Engineer: The target is an immunoglobulin V-set domain-containing protein from Percomorphaceae.

Target sequence: AEVGAVNMTIPNALIRGAVGGEALLSVRYSSFSLDLPVIKWQLQREKAVTVVQSIGTDIIGTLRPEYQDRILVFENGTLLLHNLRLSDDGTYDVEISITDDIFTGEGSITLTVDGRVRNSSV

Starting minibinder: KKKTKKEKEEEKKKKRRKKLRIKLIMEQLEELADELMDEDIDEEEARTAISQMESYIEELKEVLAQ

Computed backbone of the complex, before any changes:
């Protein structure tokens, strides 16, 4: 059951971004199955906050207002968050499973958002 | 002619995906319900959470109608 059903790799688990910029929370996964992935991204807070859930690229439900028009989920599970805000700072957990598979790949990416992006007075 | 093994397998996958979608929707509704129970929630946050729940319920109706 645990033998290579879903293998996930996170190329860069520490992402830095600036207010107003973009953050690409990249993941890679592989699976024996060609069935659709179930992708869930959550932001770690006192209680986990779901950022987005999808089956393939089909997002389930409506994005929270704070994420409206700022989120893109790629087929490989990668999350693009643009027009960054300080409130986006934190650790994001991702889960990827395949609908006909019992194994779930999991990972975490920490995003640091800096508010002082153009602080260069030379 | 009766259904092939491949066709029977595809039907099982469709039913599993339907059940999965329902499960995921219910998890989101539970999350939103927890937000509504937060003593510090303000009127705008509550209105937003309710609007989100309505969207999920509409999606649930669509799934169950299939």

Analyst: All structures and shifts in binding discussed here are predictions, not measurements.

Engineer: What does L24F, in the binder's first helix, do?

Analyst: Predicted affinity rises, so this variant becomes the parent on which further changes are made. Leu24 lies against the target's Gln53, Ile55 and Ile60. The larger phenylalanine keeps Gln53 and trades the isoleucines for Thr50, Gly61 and Thr62. The binder also shifts, letting its Arg16 and Arg17 form salt bridges with target Asp100 and Asp58. A broad ring may cover this surface of strands and loop better than leucine does.

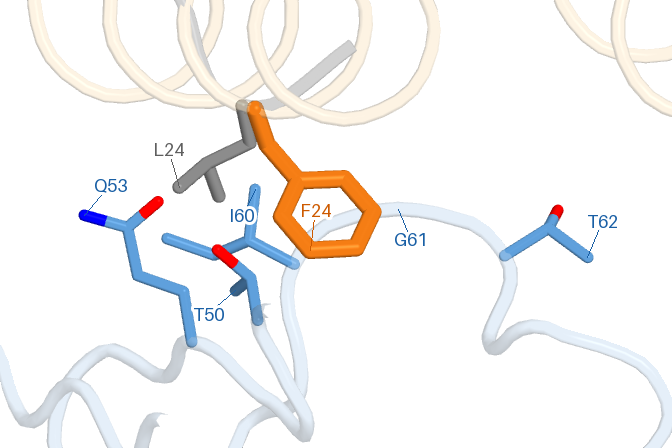
L24F near target Thr50, Gln53, Gly61 and Thr62, with the old binder laid onto the new pose, the old side chain gray, the new one orange and the target blue. Only one of the repeated predictions is pictured each time, with dashes for its possible hydrogen bonds; the discussion ignores those that don't recur across predictions.

Engineer: What about E27R+Y56I+E59H, spanning both helices?

Analyst: It ranks far worse, and the parent stays. In the parent, binder Glu27 pairs with target Lys40, while Tyr56 and Glu59 on the second helix hydrogen-bond to the target loop around Thr62. The variant cannot be placed reliably, so its contacts are unknown. Arginine facing Lys40 could be repelled, but any of the three changes may contribute.

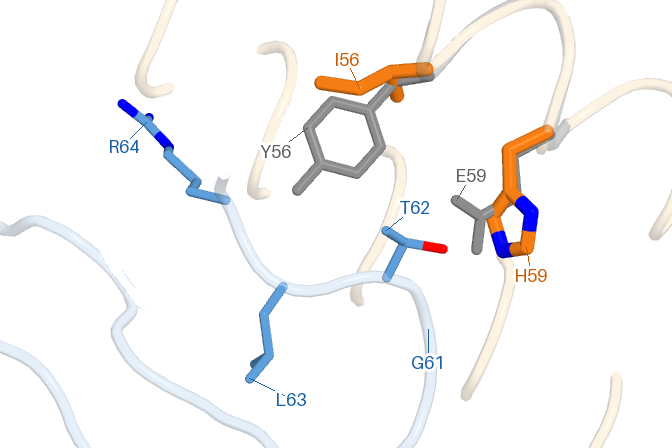
Y56I and E59H beside target Gly61 to Arg64, with the variant laid onto the parent's pose.

Engineer: How does Q52L fare in the second helix?

Analyst: Computed binding goes down, so it is not kept. Binder Gln52 rests on target Pro65, whereas leucine settles against Thr62 and Arg64. The pose moves, and the binder's Arg16 and Arg17 lose their salt bridges while its Arg21 gains one. That rearrangement may cost more than the new packing returns.

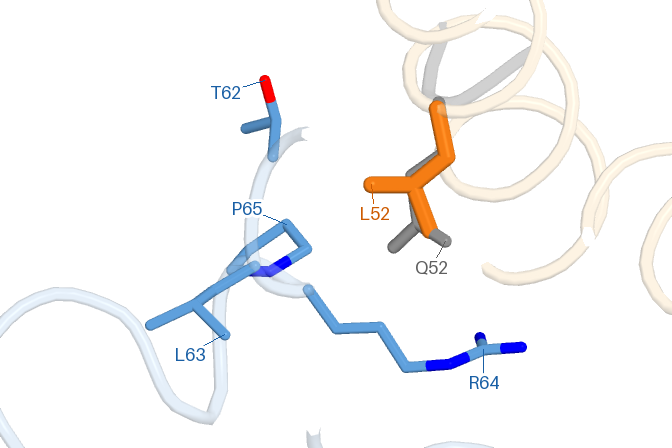
Q52L with target Thr62 to Pro65, the old binder superimposed on the new pose.

Engineer: And R21K in the first helix?

Analyst: That comes out behind in the prediction and is dropped. Both side chains are positive, and both touch target Ile60. Elsewhere, binder Leu32 and Tyr56 lose contacts with target Arg64, but nothing at position 21 itself explains the decline.

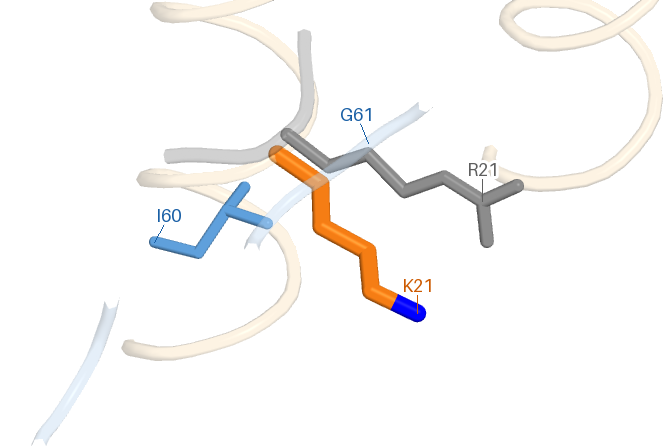
R21K next to target Ile60 and Gly61.

Engineer: What happens with R17L, a turn earlier?

Analyst: Predicted affinity falls sharply, so Arg17 stays. This binder arginine lies against target Ile55 and forms a salt bridge with Asp58. Leucine could offer packing but no charge or side-chain hydrogen bonds. Losing that polar character is a plausible cause, though the variant has no dependable pose to confirm it.

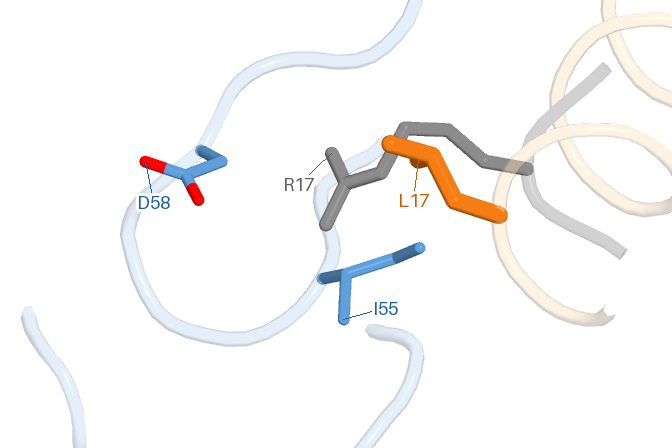
R17L with target Ile55 and Asp58.

Engineer: How about Y56N in the second helix?

Analyst: It ranks better and becomes the parent. Tyr56 touches target Thr62 and hydrogen-bonds to the backbone of Thr62 and Arg64, while asparagine keeps only the Thr62 backbone bond. The binder resettles: its Phe24 gains target Val38 and a backbone hydrogen bond to Gln53, and its Arg21 takes over the Asp58 salt bridge from Arg17. The smaller polar side chain may let the first helix sit more favorably.

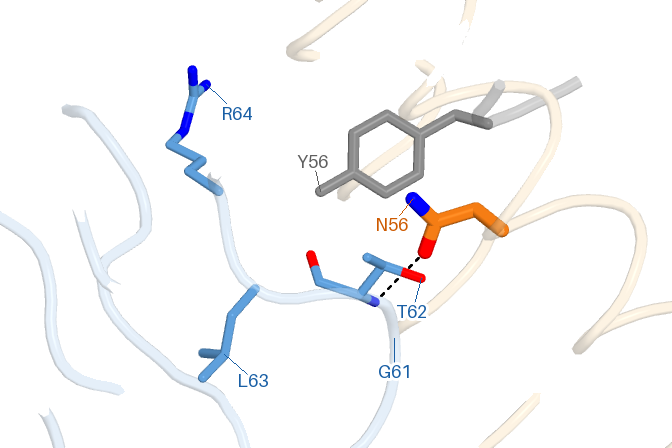
Y56N alongside target Gly61 to Arg64.

Engineer: What comes of R16L+E31D+Q52A?

Analyst: Computed binding goes down steeply, and none is kept. In the parent, Arg16 pairs with target Asp35 and Asp100, and Gln52 touches target Pro65. Glu31, on the first helix, lies against target Val49 and Thr50, hydrogen-bonds to Thr50 and pairs with Arg64. Removing a charge and shortening two side chains could disturb all three sites, but no trustworthy pose emerges to show how.

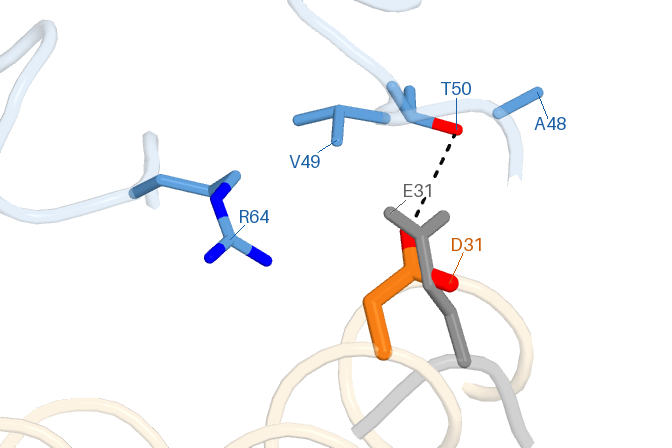
E31D among target Ala48, Val49, Thr50 and Arg64.

Engineer: And the charge reversal E35K, late in the first helix?

Analyst: It ranks far worse and is discarded. Binder Glu35 forms a salt bridge with target Arg64, while lysine finds no lasting partner. Nearby, binder Glu31 also loses its hold on target Val49 and the Thr50 backbone. A positive charge near Arg64 probably unsettles this end of the helix.

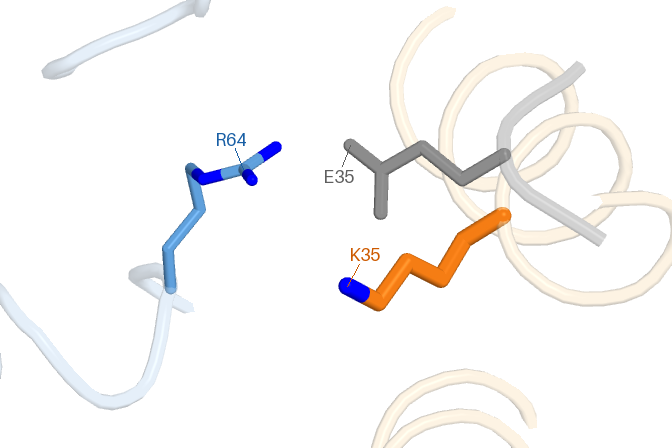
E35K and target Arg64.

Engineer: What does R17K+E27K+E35M give?

Analyst: The variant comes out far behind in the prediction, leaving the parent in place. Binder Arg17 by now only grazes target Leu36 and Ile55, but Glu27 and Glu35 pair with target Lys40 and Arg64. The new binding mode is too uncertain to read. Neither acid's replacement can make those salt bridges, which is a likely reason.

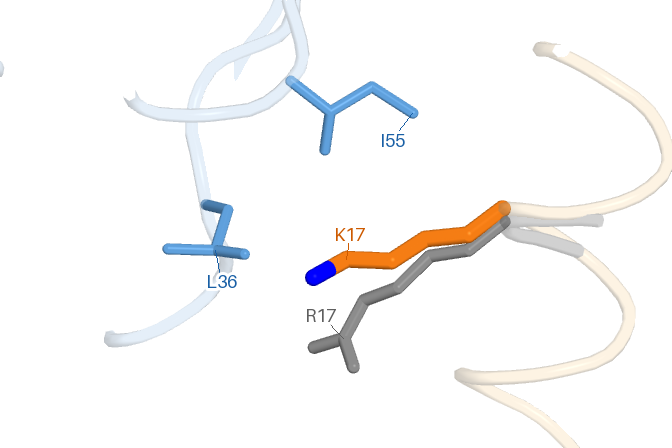
R17K near target Leu36 and Ile55, with the variant laid onto the parent's pose.

Engineer: And R17Y+L32H+Q52L?

Analyst: Computed binding goes up, and all three enter the parent. Where Arg17 made only glancing contact, Tyr17 hydrogen-bonds to the backbone of target Leu36 and lies against Ile55 and Thr99, using both its polar and nonpolar character. Binder His32 reaches target Arg64, where Leu32 had no stable contact. Binder Leu52 keeps target Pro65 and adds Thr62 and Arg64. Since Q52L alone ranked worse on an earlier parent, either its effect depends on context or the other changes outweigh it.

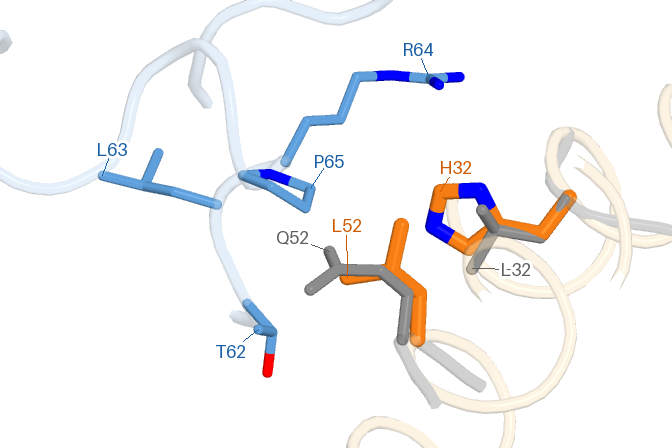
Q52L and L32H around target Thr62 to Pro65.

Engineer: Does T48E, in the second helix, alter anything?

Analyst: Predicted affinity is about level, and Thr48 is retained. Either side chain rests on target Pro65. The glutamate also sits near the like charge of target Glu66, apparently at little cost.

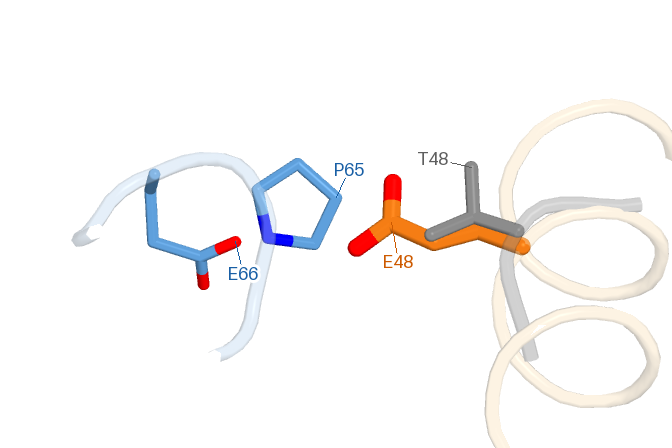
T48E beside target Pro65 and Glu66.

Engineer: How does E27N+Q28L+E31D do, all in the first helix?

Analyst: It ranks worse, so the parent stands. Binder Asn27 loses the salt bridge to target Lys40 and only brushes Gln53. Binder Leu28 packs against that Gln53 but gives up glutamine's hydrogen bonds to it and to the target backbone at Ile60 and Thr62. Binder Asp31 retains just a hydrogen bond to target Thr50, seemingly too short to reach Arg64 as well. The lost salt bridges are plausible causes, though neither is isolated.

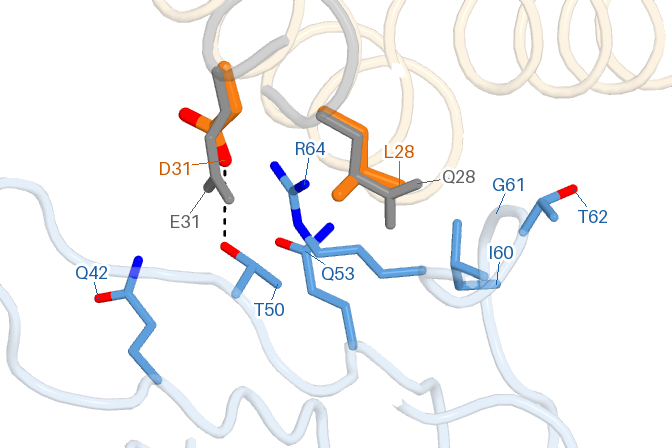
E31D and Q28L with target Thr50, Gln53, Ile60, Thr62 and Arg64.

Engineer: What about E31R by itself?

Analyst: Predicted affinity falls a long way, and Glu31 stays. The glutamate's contacts with target Val49, Thr50 and Arg64 give way to a hydrogen bond with the backbone of Ala48. As a single change, this ties the loss to binder position 31. The site appears to need a side chain that accepts hydrogen bonds from Thr50 and offsets Arg64, and arginine does neither.

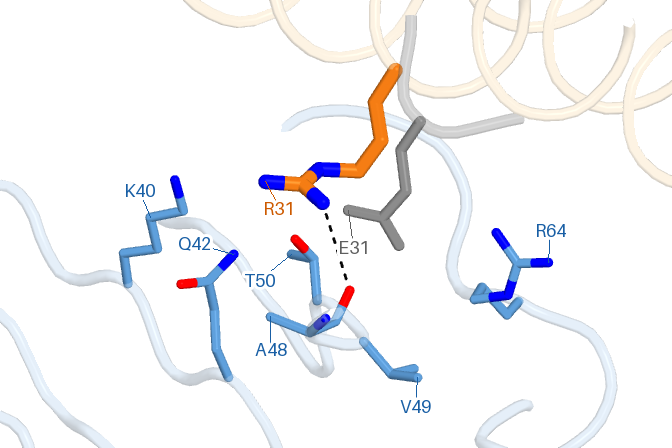
E31R among target Ala48, Val49, Thr50 and Arg64.

Engineer: And the hydrophobic set R21V+I25L+E31F?

Analyst: It comes out well behind in the prediction, a large loss, and is set aside. Binder Val21 and Leu25 touch target Ile60 as their predecessors do, but valine cannot pair with Asp58. Binder Phe31 leans on target Ala48 in place of glutamate's whole network with Val49, Thr50 and Arg64. Nonpolar bulk seems a poor substitute for those polar bonds.

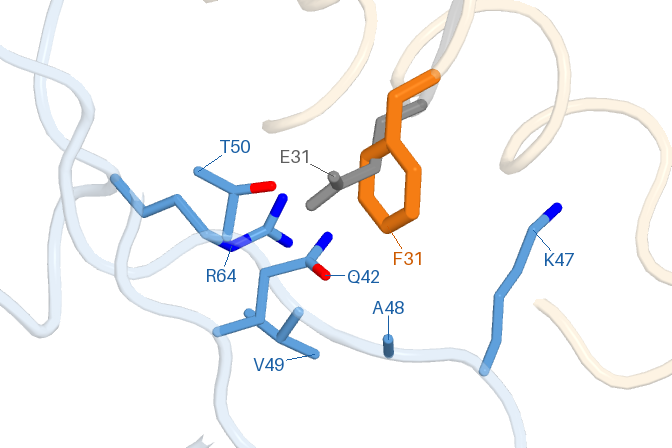
E31F near target Lys47 to Thr50 and Arg64.

Engineer: Where does F24A+E31D+E59Y land?

Analyst: Computed binding goes down, so the parent is unchanged. Binder Ala24 still meets target Gln53 and Ile60 but loses the ring's contact with Val38, and Asp31 scarcely reaches target Thr50. Binder Tyr59 exchanges hydrogen bonds to target Thr62 for one to the backbone of Ile59, and adds packing against Ile60. Those gains may not cover the cost of two shortened side chains.

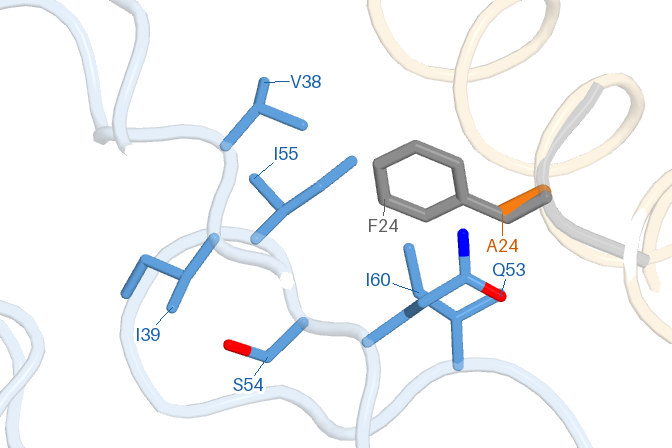
F24A with target Val38, Gln53, Ile55 and Ile60.

Engineer: What does R16K do in the first helix?

Analyst: It ranks about the same, and Arg16 remains. Lysine still touches target Thr99, swapping arginine's hydrogen bond to that residue's backbone for a salt bridge with Asp100. The exchange looks roughly even.

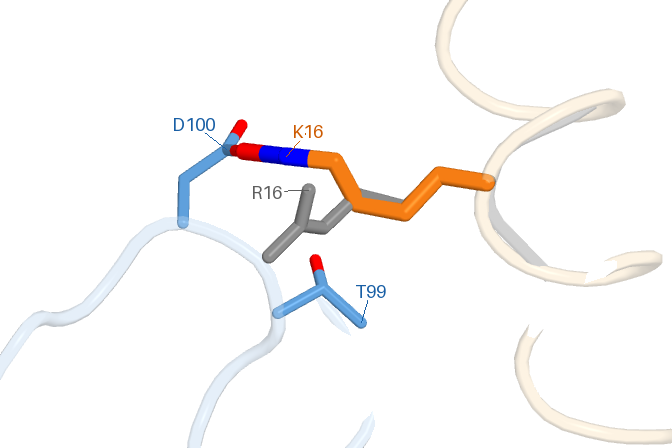
R16K beside target Thr99 and Asp100.

Engineer: How about R21K+E27M+E35D?

Analyst: Predicted affinity falls, and none carries forward. Binder Lys21 preserves the contacts with target Asp58 and Ile60, and Asp35 keeps target Arg64 while adding a salt bridge to Lys47. Binder Met27, however, only skims target Lys40, losing glutamate's salt bridge there and its hydrogen bond to Gln53. That makes E27M a suspect, although R21K also ranked worse alone.

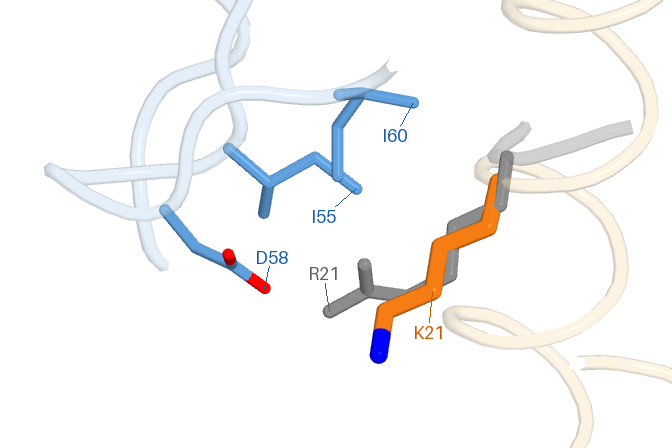
R21K with target Ile55, Asp58 and Ile60.

Engineer: And L20V+R21K+Q28L, along the first helix?

Analyst: This variant comes out ahead in the prediction and becomes the parent. Binder Val20 sits against target Val38 and Ile55, which Leu20 hardly touches. Binder Lys21 gives up target Asp58 but adds Ile55 to Ile60, and Leu28 replaces glutamine's hydrogen bonds with packing against target Thr50, Gln53 and Gly61. The binder's Phe24 also gains target Lys40. Closer nonpolar packing along the helix may explain the gain. R21K and Q28L both appear in losing variants, but L20V is never tried alone, so the credit belongs to the set.

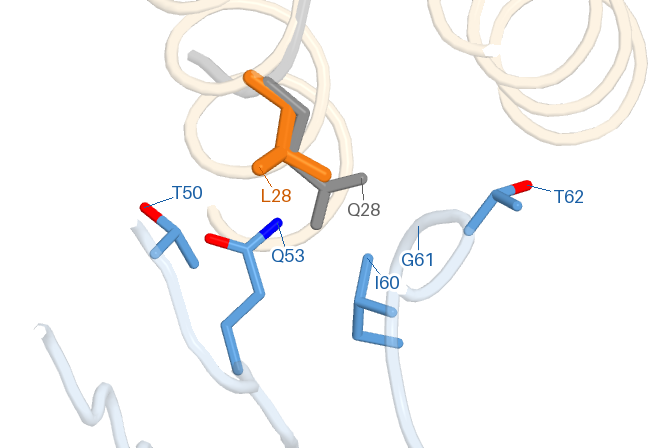
Q28L among target Thr50, Gln53 and Ile60 to Thr62.

Engineer: What happens with E27I+E31K+L52I?

Analyst: It ranks far worse and is not kept. Binder Ile27 loses the salt bridge to target Lys40. Binder Lys31 still touches target Thr50 but hydrogen-bonds to the Ala48 backbone instead, and no longer pairs with Arg64. Binder Ile52 holds target Thr62 and Pro65 while losing Arg64. The resemblance to E31R suggests that the charge reversal accounts for much of the loss.

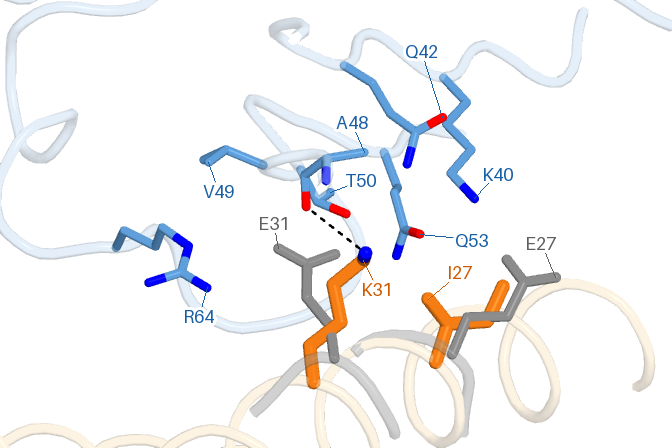
E31K and E27I with target Lys40, Ala48, Thr50, Gln53 and Arg64.

Engineer: Which design is best overall?

Analyst: The one carrying R17Y+L20V+R21K+L24F+Q28L+L32H+Q52L+Y56N. It ranks far better than the start in predicted binding, and its interface is modelled with confidence.

Final sequence: KKKTKKEKEEEKKKKRYKKVKIKFIMELLEEHADELMDEDIDEEEARTAISLMESNIEELKEVLAQ

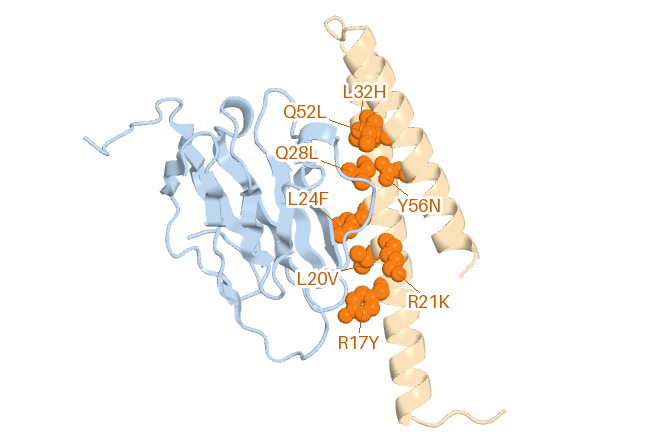
The whole final complex, with the target pale blue, the binder pale orange and side chains that differ from the start as orange spheres.

Engineer: So what does this target want from a binder?

Analyst: The predictions favor a first helix with a nonpolar center. An aromatic ring at binder position 24 covers target Val38, Lys40, Gln53 and Ile60, and its benefit shows in a single change. Around it, the binder's Tyr17, Val20, Lys21 and Leu28 extend the packing, though they help only as parts of sets.

They also favor acids further along that helix: Glu31 for target Thr50 and Arg64, Glu35 for Arg64, and Glu27 for target Lys40. Every variant replacing one of these ranks worse, although Glu27 is never changed alone. On the second helix, they favor a small polar Asn56 bonded to the target's Thr62 backbone, while Leu52 is favorable only in combination. Lysine at binder position 16 and glutamate at 48 are tolerated.

The things to avoid in the binder are positive charge at 31 or 35 and leucine at 17. With less certainty, the predictions also disfavor a shorter or nonpolar side chain at 31, loss of the acid at 27, and alanine in place of the ring at 24.